Mutating a helical minibinder against a response regulator receiver

The target is a response regulator receiver from Pseudoxanthomonas: MSGEARTVRALVVEDEFLLLALLEELLPDLGVEVAVCARSLDGALAAARETARFDIALVDVNLGGEQSYDAVEALLQAGVPTLFITGYGSGSLPPRFASVPVLGKPFGRDDLARAIGTLTAGQAQA

The starting binder has 63 residues: QKVYSRREKRRIKRITVKLFYLFLRRMEKIRKSGGGSREVIEEYMRMSAFFKEMSKELEELMQ

Predicted starting complex, target first:
Amino acid sequence: MSGEARTVRALVVEDEFLLLALLEELLPDLGVEVAVCARSLDGALAAARETARFDIALVDVNLGGEQSYDAVEALLQAGVPTLFITGYGSGSLPPRFASVPVLGKPFGRDDLARAIGTLTAGQAQA
Amino acid sequence: QKVYSRREKRRIKRITVKLFYLFLRRMEKIRKSGGGSREVIEEYMRMSAFFKEMSKELEELMQ
Repeated sequence: MSGEARTVRALVVEDEFLLLALLEELLPDLGVEVAVCARSLDGALAAARETARFDIALVDVNLGGEQSYDAVEALLQAGVPTLFITGYGSGSLPPRFASVPVLGKPFGRDDLARAIGTLTAGQAQA
Repeated sequence: QKVYSRREKRRIKRITVKLFYLFLRRMEKIRKSGGGSREVIEEYMRMSAFFKEMSKELEELMQ
């Protein structure tokens, strides 16, 4: 069996342009491509209806003052492995997301790699 | 109001993303070496505000 995995396609939901640009730089080294991006809750909800375009989702909890919870719930209901990205002071997610992995800001490449590994390892074991 | 070429805009974006990455790497290193969490939080909050402003300006520039 070839050990070469195809690139994992990600939905990234993030309103901050600079962080999105950084993720586009870091994720390819981790075998992940930003295939779909959304900058708002409405955009994320629309993306959650077209899940054939991506394999996993990375979703910022706060989208310019809006919470991304409805979009993440839709993604989870669609069976999309999802990672929350959180800022300081956002350590209390609603209980319905207790099993969703969380990557806290500030994070570097190693933190991101670990979170991606956890997210994709869960899929391999399902 | 200064007008930048497409090449200049790409250069500005690349430099800004690199600076943001270096900041995040610094924060990651401090956290992993057992540095004070209060100091990390305070530095992150201050620099996060700066980079949030830069992010808005960069997005406007790249349009």

The site has a hydrophobic helical face, formed by target F17, L18, L19, A21, L22 and L26, beside loops that carry Y88 and the stretch from K105 to G108. Target D111 and R114 add a charged edge. The binder's first helix runs across the hydrophobic face toward that edge, and its second runs back from target Y88 to F17.

All structures and effects here are computed rather than measured, each effect coming from a comparison of predicted interfaces. Every design is made from, and compared with, the best one so far, which we call the reference.

The L24→M mutation, in the first helix, boosts predicted affinity for the target. Leucine rests against target P106, whereas methionine reaches both P106 and F107, and binder E28 now meets F107 too. The longer, more flexible side chain probably follows this loop more closely. M24 is carried forward.

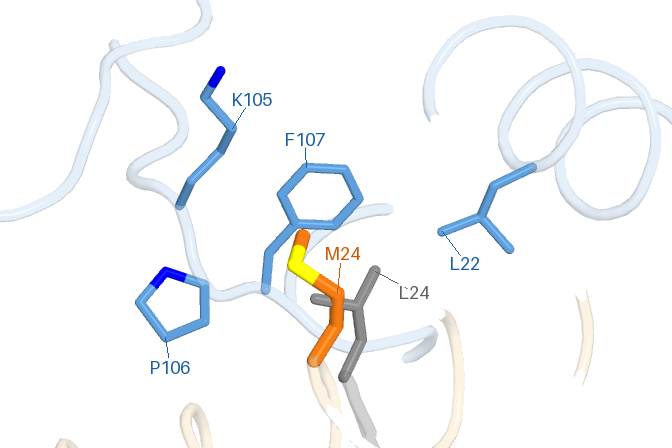
L24→M beside target L22, K105, P106 and F107, with the old side chain gray, the new one orange and target residues blue. Only one of the repeated predictions is pictured each time, with dashes for its possible hydrogen bonds; the text counts only contacts that most of the models share.

F20→M, a turn earlier in that helix, is modelled as an affinity-reducing change. Both side chains touch target L18, L19 and L22, but a rigid ring may fill the space among these leucines better. Elsewhere, binder M45 picks up target Y88, while binder R31 loses its hydrogen bond to the backbone of target P106. F20 stays.

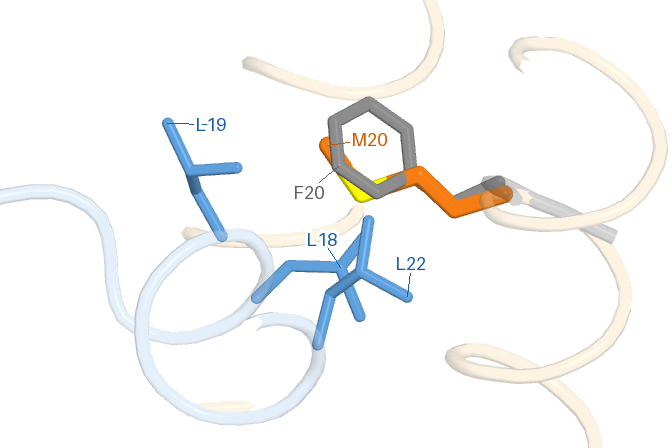
F20→M among target L18, L19 and L22.

With R31→H, K32→H and L58→Q together, predicted binding is far weaker than in the reference. There, near the end of the first helix, R31 and K32 form salt bridges with target D111, and R31 also bonds to the target P106 backbone. L58, in the second helix, lies against target F17. The variant cannot be placed reliably, so its contacts are unknown. Losing positive charge and making a hydrophobic contact polar could both contribute, and none of the mutations is kept.

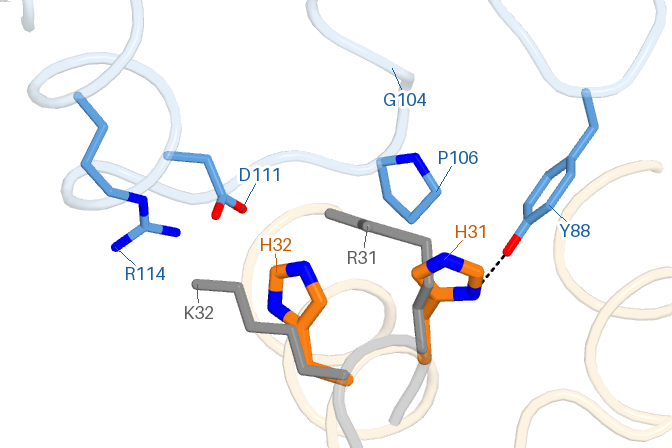
R31→H and K32→H with target Y88, P106, D111 and R114.

Combining F20→W with F51→L is expected to impair binding severely. The two phenylalanines approach target L18 from different helices, with F20 also covering target L19 and L22. No dependable arrangement emerges for this design. Enlarging one side chain while shrinking the other may spoil the fit around L18, so both phenylalanines remain.

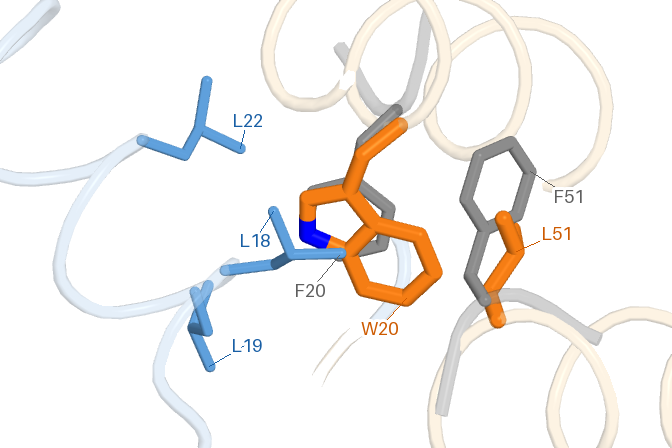
F20→W and F51→L around target L18, L19 and L22.

Set against the reference, the L58→R variant is predicted to bind far more weakly. Its position on the target is uncertain, but the leucine it replaces sits against target F17, and a charged group is probably a poor partner for that ring. L58 stays, and its sensitivity suggests that the earlier glutamine could have been costly too.

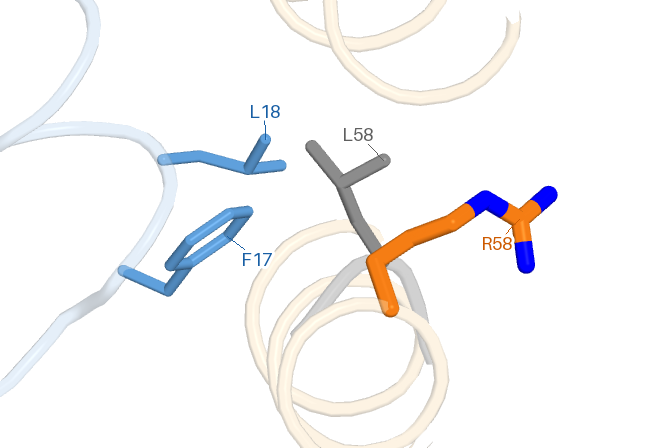
L58→R next to target F17 and L18.

The V17→M and S55→R mutations together badly compromise predicted affinity. In the reference, V17 on the first helix fits against target A21 and L22, and S55 on the second hydrogen-bonds to the backbone of target F17 and L18. The variant gives no trustworthy complex to inspect. Both replacements are longer, so crowding at either site is plausible, and neither is retained.

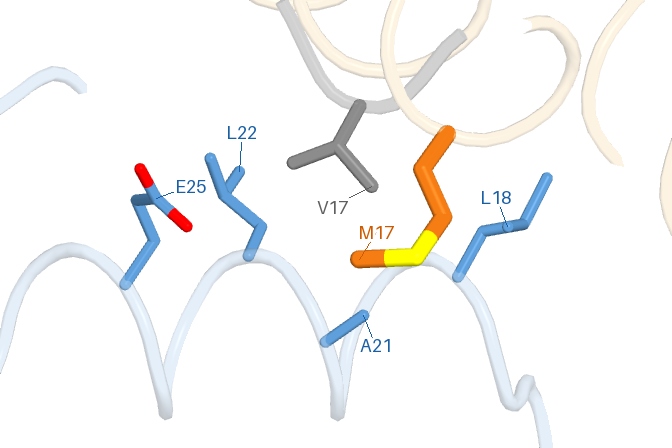
V17→M facing target L18, A21, L22 and E25.

The first-helix combination Y21→L, R25→K and R31→E is computed to be a strongly affinity-reducing change. L21 keeps the tyrosine's contacts with target L22 and L26, and K25 grazes target G108 where arginine had no lasting partner. E31 lies against target Y88, without the arginine's bonds to target P106 and D111. Extra negative charge near an acidic edge may be unfavorable, although the mutations cannot be separated here. The reference is unchanged.

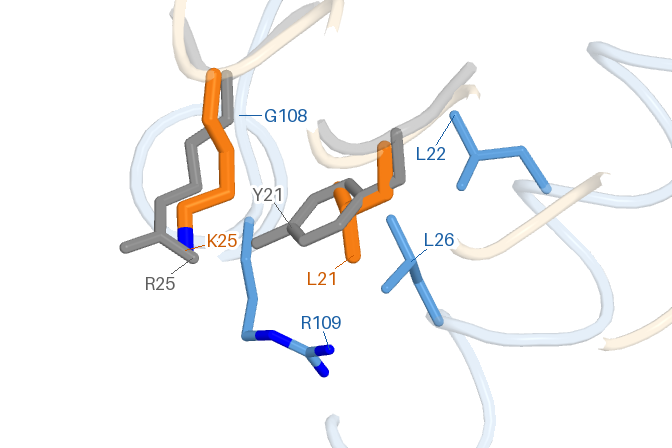
Y21→L and R25→K with target L22, L26, G108 and R109.

In the design with binder L22→A and E28→S, predicted binding is stronger than in the reference. Binder position 22 has no consistent target contact with either residue. At position 28, serine keeps the contact with target F107 and hydrogen-bonds to target D111, where glutamate had placed a like charge. Relief of that repulsion is a reasonable explanation, though it is not tested alone. Binder Y21 gains a hydrogen bond to the target R109 backbone, while binder R31 shifts its hydrogen bond from the backbone of target P106 to that of K105 and gives up its D111 salt bridge. Both mutations enter the reference.

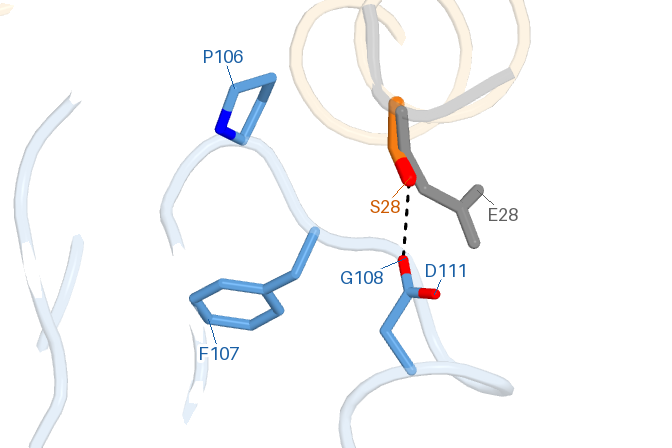
E28→S beside target P106, F107, G108 and D111.

M24→L with S28→M is expected to impair binding greatly. Back as leucine, position 24 holds target P106 but loses F107. M28 spreads over target P106 to G108 without the serine's hydrogen bond to D111. Binder M27 also leaves target P106, and binder K32 loses its salt bridge to D111. The reversal undoes an earlier gain, and bulk at 28 may add to the cost by displacing the helix. M24 and S28 remain.

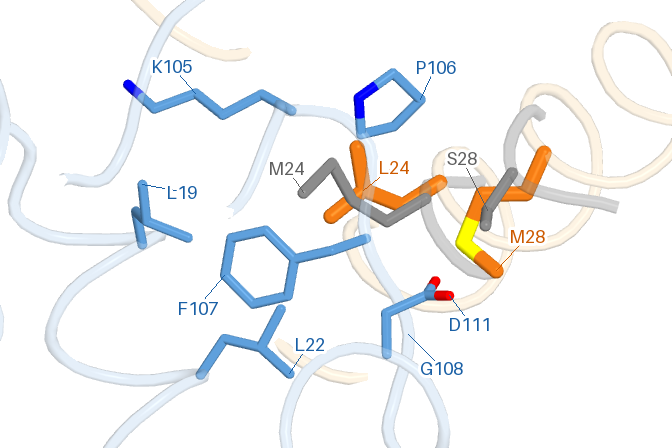
M24→L and S28→M with target L22, K105 to G108, and D111.

The Y21→I variant and the reference are predicted to bind about equally well. Isoleucine keeps target L22 and L26 and adds E25, but gives up G108 and the R109 backbone bond. Binder M24 gains target K105, while binder V17 and L58 lose target L22 and L18, respectively. The tyrosine's hydrogen bond thus seems dispensable, or offset by the new packing. With no clear gain, Y21 stays.

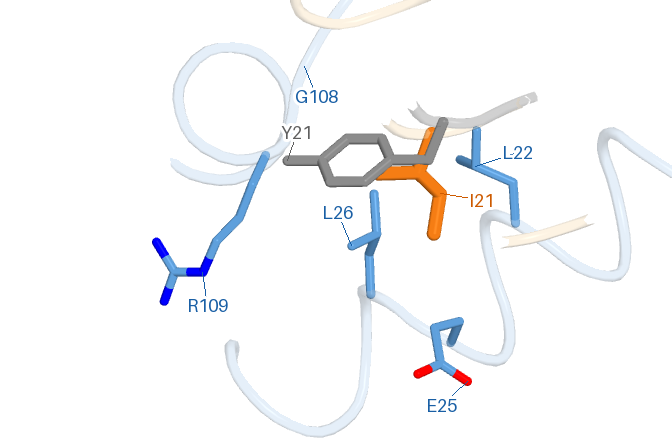
Y21→I near target L22, E25, L26, G108 and R109.

The Y44→L mutation, in the second helix, sharply compromises predicted affinity. Tyrosine spans target Y88 and P106, whereas leucine reaches only Y88. Aromatic rings stack well on proline, and this one probably helps by bridging the two target loops. Y44 is retained.

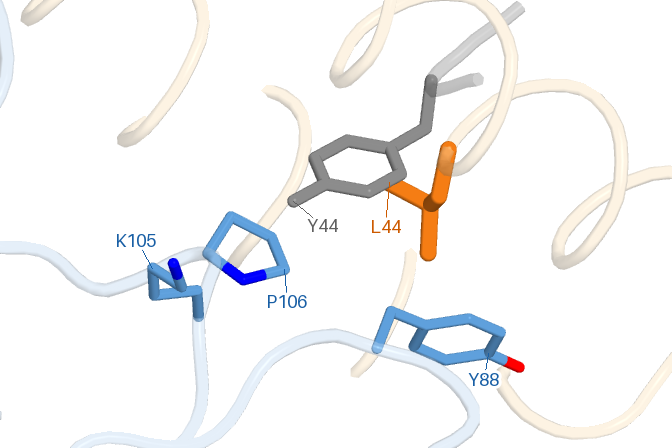
Y44→L with target Y88, K105 and P106.

In the modelled complex, S28→N with L58→F is a strongly affinity-reducing change. Asparagine preserves the serine's interactions with target F107 and D111 and adds P106, though binder R31 loses its bond to the target K105 backbone. F58 touches target F17 but no longer L18, and binder E59 and M62 both come off F17. The larger ring may disrupt packing there, but a cost from asparagine cannot be excluded. Neither is kept.

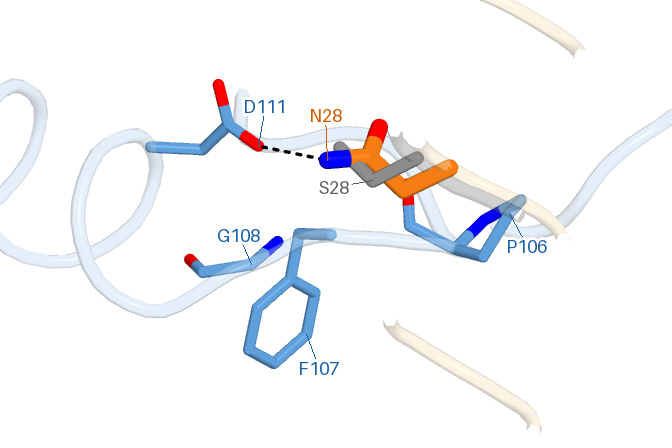
S28→N beside target P106, F107, G108 and D111.

In the S55→T variant, computed binding is much weaker than in the reference. Serine nestles against target L18 and hydrogen-bonds to the backbone of F17 and L18, at the start of their helix. Threonine touches F17 but makes neither bond, and binder L58 and M62 lose target L18 and F17, respectively. The added methyl group probably keeps the hydroxyl from seating properly. S55 stays.

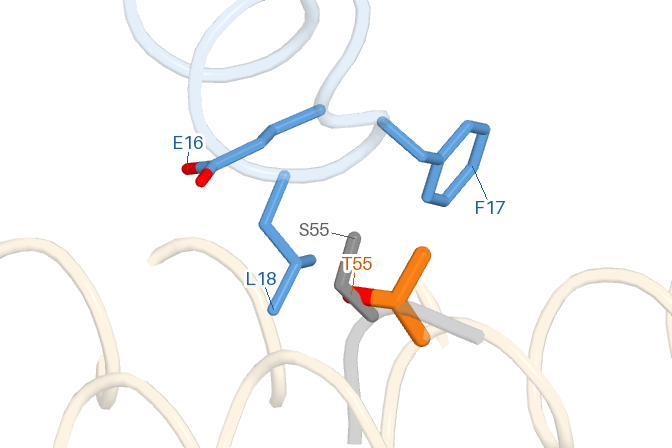
S55→T next to target E16, F17 and L18.

Together, I15→G, R25→D and M27→F in the first helix are predicted to improve binding. Position 15 makes no regular target contact before or after. D25, like the arginine, only brushes target F107 and G108, but it also grazes R109, whose charge may favor an acid. F27 replaces methionine against target P106, offering the proline a flat ring. Binder M24 gains target K105, M45 gains target Y88, and S28 moves its hydrogen bond from target D111 to the G108 backbone. Binder R31 loses its bond to target K105, and L58 leaves target L18. No single mutation can take the credit, and all three are carried forward.

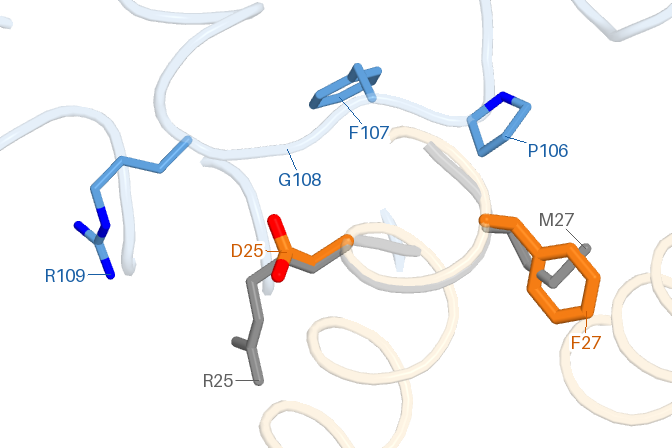
R25→D and M27→F along target P106, F107, G108 and R109.

The binder L19→D variant is predicted to bind about as well as the reference. Neither side chain at this first-helix position engages the target, which probably explains why a new charge is tolerated. Binder R31 regains its hydrogen bond to the target K105 backbone as S28 loses its own to target G108. The mutation is not adopted.

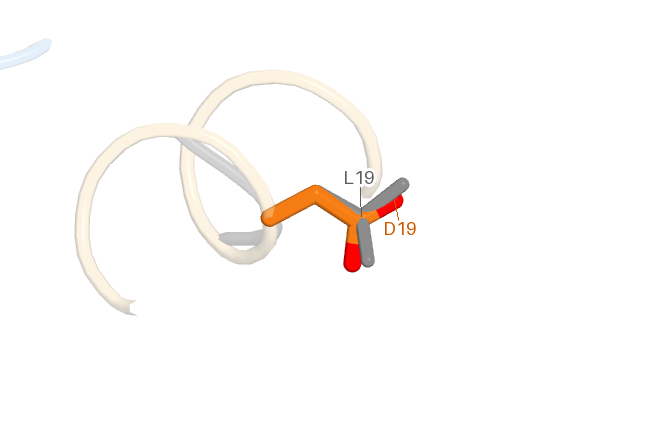
Binder L19→D, with no target residue near enough to draw.

The R7→A, R10→L and K29→R mutations leave predicted affinity essentially unchanged. None of these first-helix positions holds a target contact with either residue. Binder S28 again loses its bond to target G108, suggesting that this bond matters little. The reference stands.

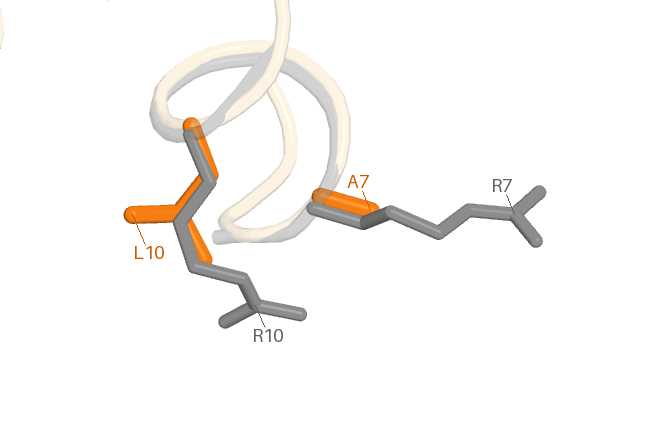
R7→A and R10→L, with no target residue near enough to draw.

The best design overall carries I15→G, L22→A, L24→M, R25→D, M27→F and E28→S, and is predicted to bind far better than the starting binder, with a confidently modelled interface: QKVYSRREKRRIKRGTVKLFYAFMDRFSKIRKSGGGSREVIEEYMRMSAFFKEMSKELEELMQ

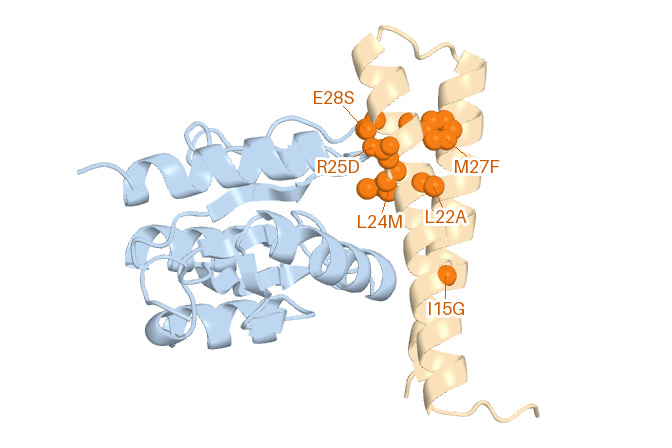
The final complex, with the target pale blue, the binder pale orange and the side chains that differ from the start as orange spheres.

The predictions favor a binder that covers both the target's hydrophobic helix and its loops. On the helix, that means phenylalanine at binder position 20 among the target leucines, supported by V17 and F51, and tyrosine or isoleucine at 21. It also means a small serine at 55 to bond with the target backbone, and leucine at 58 against target F17. At the loops, they favor methionine at binder position 24 and an aromatic Y44 spanning target Y88 and P106. A small polar residue at 28, phenylalanine at 27 and aspartate at 25 also fit, although their support comes only from combined mutations.

The single changes to avoid are methionine at binder position 20, leucine at 44, threonine at 55 and arginine at 58. Bulk at 28 and acidic side chains near target D111 also look unfavorable, with less certainty. Binder positions 7, 10, 19 and 29 lie outside the modelled interface and accept the substitutions tried with little predicted effect.